# Reading a minibinder's interface with a DUF1330 protein

The target is a DUF1330 domain-containing protein from Gammaproteobacteria. Its site combines a helical stretch with neighbouring strands and loops, and a 90-residue minibinder lays its first helix across them.

Target sequence: MEQKTPAYFIFNVTIHDYEAIKPYQEKVSSTYKPYGGKALVLTNNFETIEGNPLQGHLVILQFEDIQQAHAWHGSKAYQEILPYREKASTTNAWLVEGIFTK

Starting binder: QIQAQIAYLKYQLMQVILLLQEAVATLDDNYKRNKKRGRPNLATKKDIEEYAQMAEDFKAQVKASDSFEILNAIRAQAKALKAKVESKIN

All structures and outcomes here are model predictions, so experiments might show something different. Each candidate is made from, and compared with, the baseline, meaning the best design so far.

## The early turns of the binding helix

Problem: Binder Y8 rests against target Y18 and hydrogen-bonds to target N44. Would you estimate that Y8F strengthens, weakens or preserves binding?

Solution: It weakens binding greatly, by this estimate, and the binder cannot be placed reliably. Losing the hydroxyl may matter in this particular baseline.

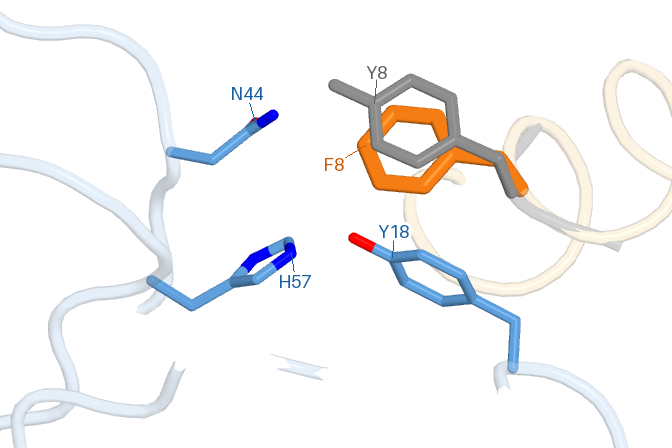
Y8F is overlaid on the baseline pose, with the old side chain gray, the new one orange and target Y18, N44 and H57 blue. Here and below, any dashes link polar atoms that lie close in one sampled model; the text counts only contacts that most of the models share.

Problem: Binder K10 sits near another positive charge, target K22. Would K10Y be worth keeping?

Solution: No, predicted binding declines sharply, with no convincing arrangement. Perhaps accommodating a rigid ring costs more than removing the repulsion saves.

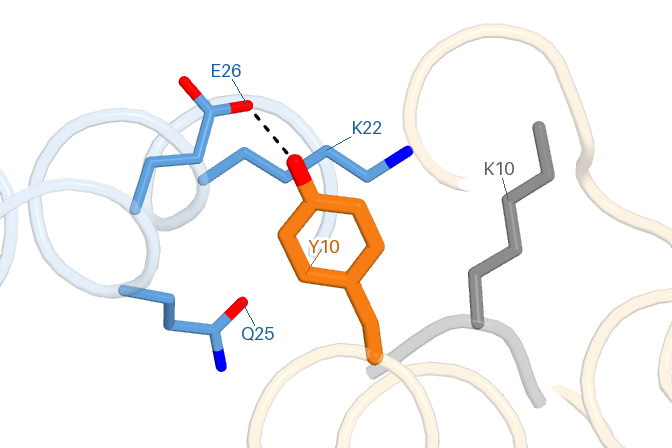
K10Y is shown beside target K22, Q25 and E26.

## The face toward the strands

Problem: Binder Q15 lies against target L42. Does Q15E undermine what the baseline does well?

Solution: No, it improves predicted binding and joins the baseline. E15 keeps the L42 contact and hydrogen-bonds to target H57, while binder Q12 settles against target N44. The carboxylate probably makes a better partner for histidine.

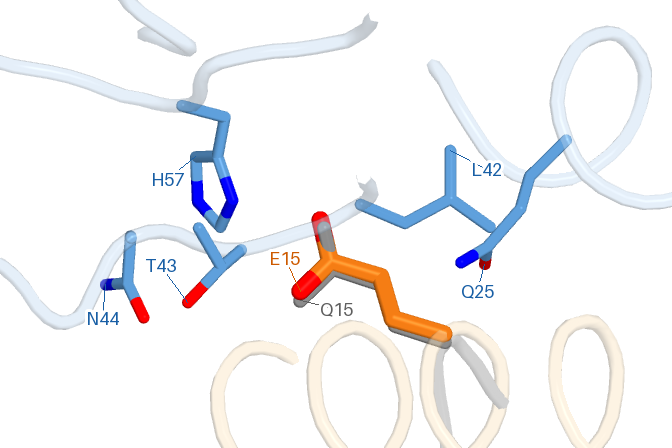
Q15E is shown with target Q25, L42, N44 and H57.

Problem: Binder E22 touches target K38 and A39 and hydrogen-bonds to the A39 backbone. What is your estimate for E22I?

Solution: Predicted binding weakens. The binder shifts, bringing I22 against target Q25 and L42. Isoleucine's side chain cannot hydrogen-bond, which may release the helix from the strand.

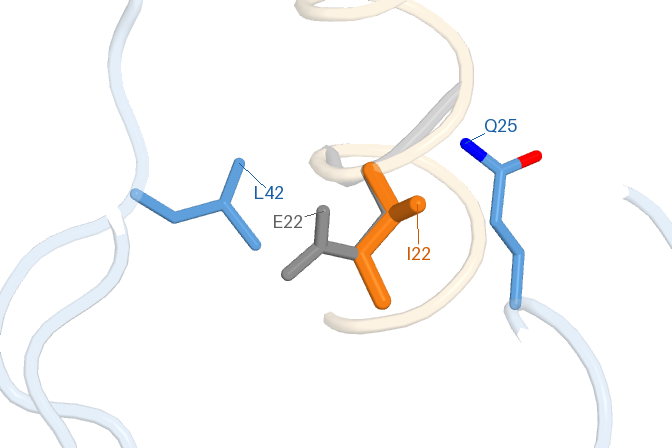
E22I appears near target Q25 and L42, with the baseline overlaid on the candidate's pose.

Problem: Binder A7 touches target Y18 and E19, while binder E15 engages target L42 and H57. Would A7N with E15H be worth adopting?

Solution: No, computed binding falls steeply, and no dependable placement emerges. Asparagine may crowd a small space, or histidine may pair poorly with H57; the effects cannot be separated.

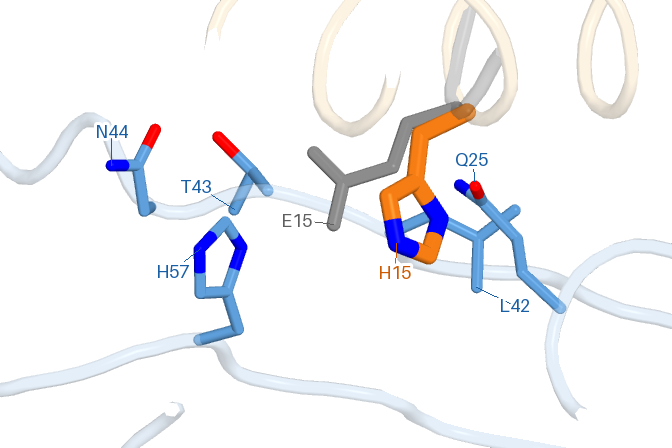
E15H is overlaid on the baseline pose near target Q25, L42 and H57.

Problem: Binder Q12 touches and hydrogen-bonds to target N44, and binder L18 leans on target L42. Does Q12L with L18H undermine the baseline?

Solution: Yes, severely in the prediction, leaving the binder's position uncertain. Polar histidine may suit the hydrophobic L42 poorly, though this pair alone cannot assign blame.

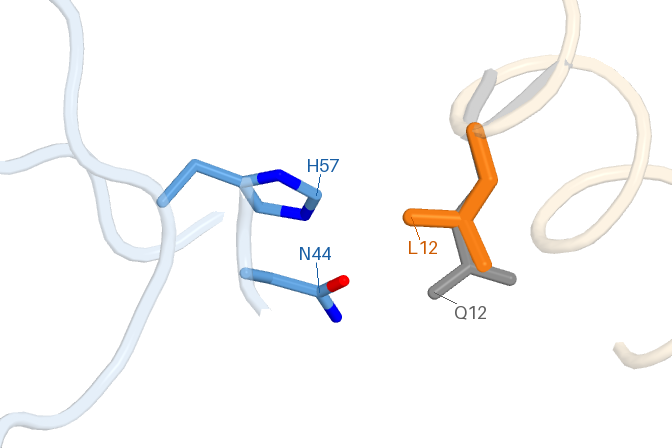
Q12L is overlaid on the baseline pose beside target N44 and H57.

## The flanks and polar contacts

Problem: Binder Q21 has no consistent target partner. Do you expect Q21E to strengthen, weaken or preserve binding?

Solution: It strengthens binding, by this estimate, and is carried forward. E21 also lacks a steady partner in this candidate, so the contacts do not explain the gain.

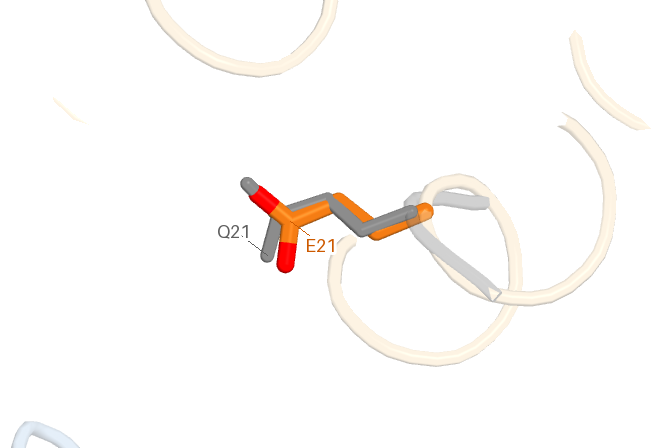
Q21E is shown with no target residue near enough to draw.

Problem: Binder K10 still neighbours the like-charged target K22. Would K10W be worth keeping?

Solution: No, modelled binding declines. W10 lies across target K22, Q25 and E26, but binder Q12 loses its packing against target N44. The large ring may disturb how the helix sits.

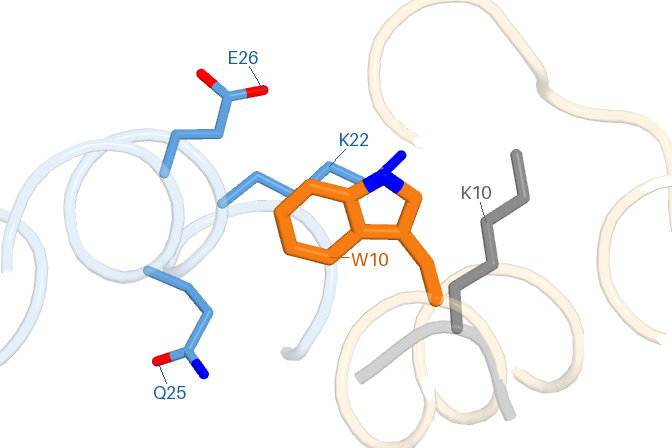
K10W is shown with target K22, Q25 and E26.

Problem: Binder Q12 hydrogen-bonds to target N44, and binder E22 holds target K38 and A39. Does Q12L with E22S undermine the baseline?

Solution: No, the pair builds on its predicted binding, and both replacements stay. L12 only grazes target N44 and H57. S22 retains the packing and the A39 backbone bond, while binder L19 gains target A39, L40 and V41. A shorter residue may let the helix approach the strand, although neither replacement earns sole credit. Since L12 is tolerated here, L18H becomes the likelier culprit in the earlier pair.

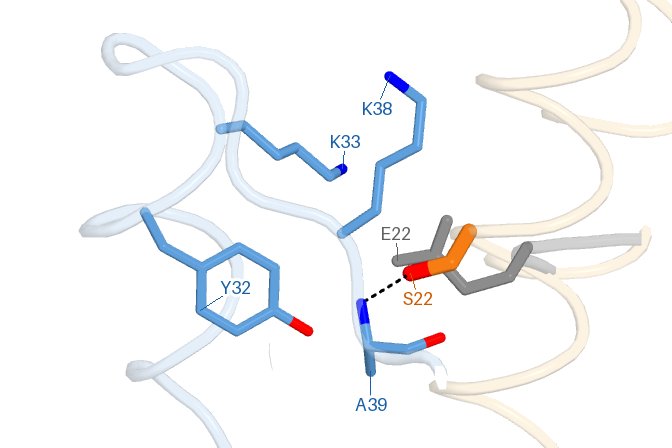
E22S is shown among target Y32, K33, K38 and A39.

Problem: Binder K10 lies near target K22, and binder E15 contacts target L42 and H57. What would you estimate for K10T with E15N?

Solution: Predicted binding is roughly preserved, and the baseline stands. T10 brushes target K22 and Q25. N15 keeps L42 and hydrogen-bonds to Q25 instead of H57, possibly an even trade.

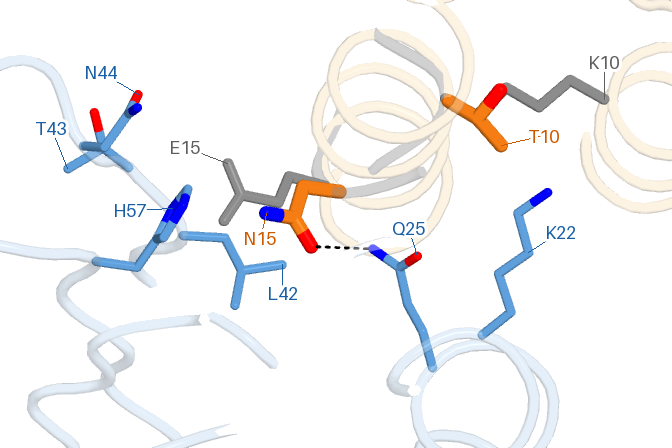
K10T and E15N appear with target K22, Q25, L42 and H57.

## The centre of the interface

Problem: Binder Y11 nestles among target I15, Y18, I21, Q25 and H57, with a backbone hydrogen bond to Q25. Would Y11T be worth adopting?

Solution: No, expected binding drops drastically, without a trustworthy docking position. Threonine is probably too short to fill this pocket.

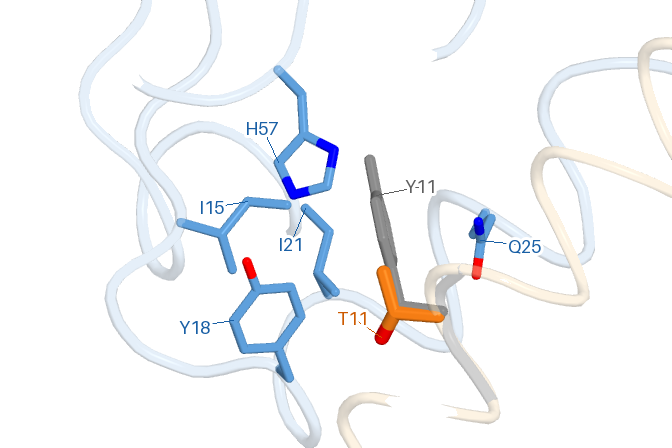
Y11T is overlaid on the baseline pose among target I15, Y18, I21, Q25 and H57.

Problem: Binder L19 covers target A39 through L42, and binder S22 meets target K38 and A39. Does L19I with S22W undermine that fit?

Solution: Yes, predicted binding is far poorer. The binder docks differently, with I19 on target E26 and W22 on target Y24, Q25, V28 and L42. Tryptophan's bulk, isoleucine's branching or both may dislodge the helix.

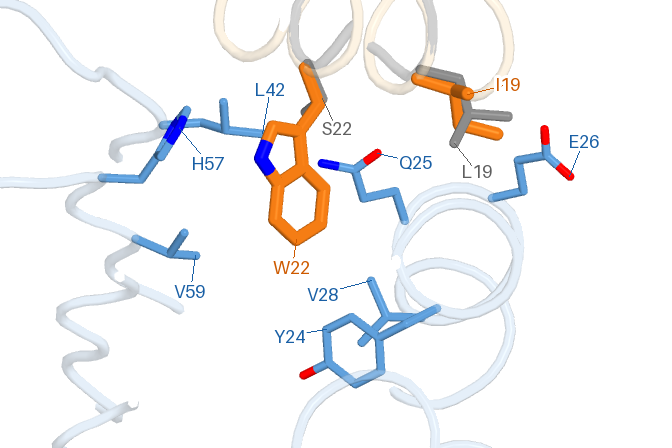
L19I and S22W appear near target Y24, Q25, E26, V28 and L42, with the baseline overlaid on the candidate's pose.

## From the helix tip to the strands

Problem: Binder Q3 makes no lasting target contact. Would you estimate that Q3K strengthens, weakens or preserves binding?

Solution: It preserves binding, by this estimate, and is not adopted. K3 finds no regular partner either, suggesting that it lies outside the working interface.

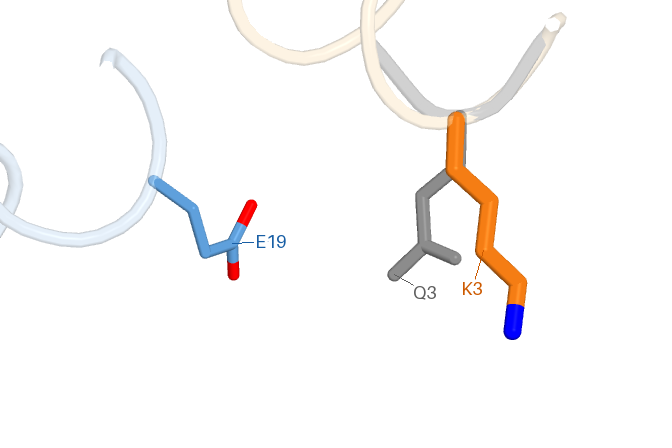
Q3K is shown with target E19.

Problem: Binder E15 touches target L42 and hydrogen-bonds to target H57. Would E15N alone be worth keeping?

Solution: Not especially; computed binding barely changes, so E15 stays. N15 again keeps L42 and bonds to target Q25, apparently an adequate substitute for H57. This also suggests that K10T contributes little in the earlier pair.

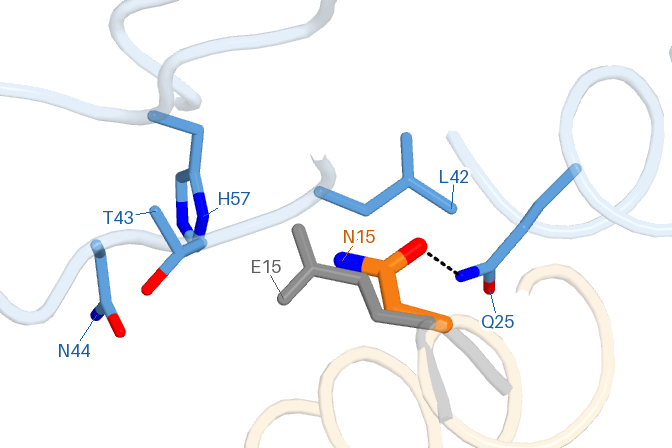
E15N is shown with target Q25, L42 and H57.

Problem: Binder S22 fits against target K38 and A39, bonding to the latter's backbone. Does S22Y undermine the baseline?

Solution: Yes, heavily in the model, which finds no reliable complex. Tyrosine also has a hydroxyl, but its ring probably carries that group too far out and crowds the strand.

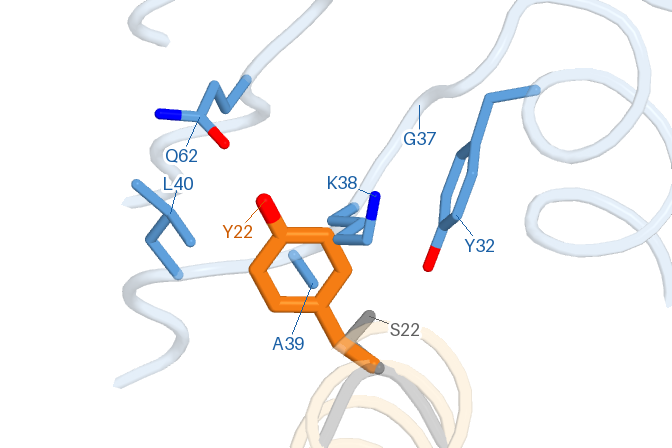
S22Y is overlaid on the baseline pose near target Y32, K38, A39 and L40.

## The aromatic contacts

Problem: Binder Y8 still touches target Y18 and hydrogen-bonds to target N44. What is your estimate for Y8F on the present baseline?

Solution: Predicted binding is about the same, and Y8 remains. F8 keeps the Y18 contact without the hydrogen bond. The same replacement is very costly in the starting design, so the intervening changes plausibly supply enough support to make the hydroxyl dispensable.

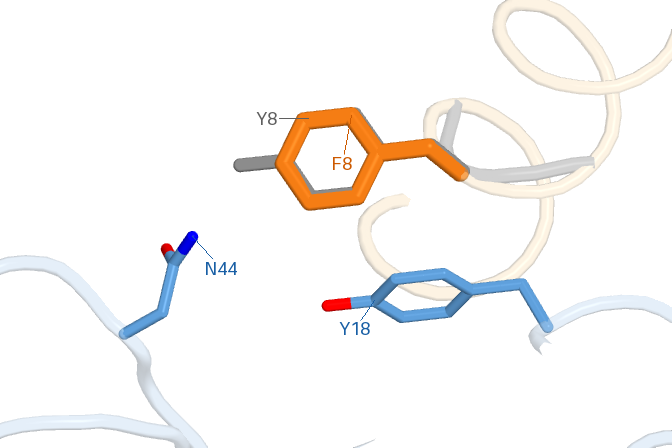
Y8F is shown beside target Y18 and N44.

Problem: Binder Y11 occupies the pocket of target I15, Y18, I21, Q25 and H57. Would Y11A be worth adopting?

Solution: No, modelled binding declines severely, with no secure placement. Like threonine, alanine presumably leaves the pocket largely empty.

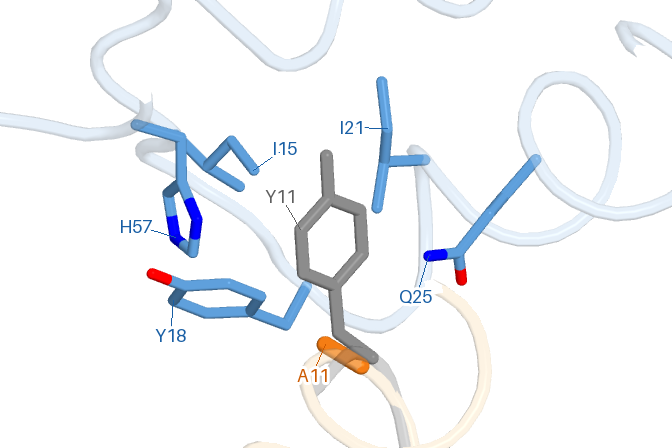
Y11A is overlaid on the baseline pose among target I15, Y18, I21, Q25 and H57.

## The whole interface

The best design carries Q12L, Q15E, Q21E and E22S, and is predicted to bind far better than the start.

Final binder: QIQAQIAYLKYLLMEVILLLESAVATLDDNYKRNKKRGRPNLATKKDIEEYAQMAEDFKAQVKASDSFEILNAIRAQAKALKAKVESKIN

In its confidently modelled interface, binder E21 hydrogen-bonds to target S29 and forms a salt bridge with target K33, a possible rationale for Q21E that is not evident when it first enters. Binder D29 pairs with target K38, while binder K59, on the second helix, sits near the like-charged K33.

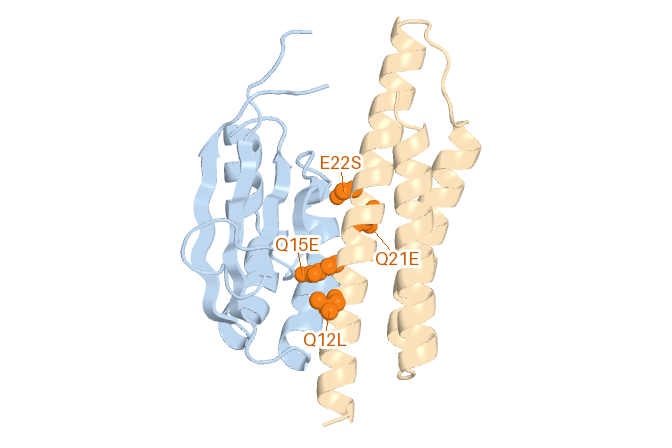
The final complex shows the target in pale blue and the binder in pale orange, with side chains changed from the start as orange spheres.

The predictions favor a binder helix with a large aromatic, Y11, in the pocket and leucines at 18 and 19 against the strand around target L42, although neither leucine is tested alone. Binder position 15 suits a hydrogen-bonding glutamate or asparagine, position 21 an acid, and position 22 a small polar residue that bonds to the target's A39 backbone. At binder position 8, tyrosine is the safer ring, with phenylalanine matching it only in the improved design. The changes to avoid in the binder are shrinking Y11, putting large aromatics at 10, and placing bulky or purely hydrophobic side chains at 22.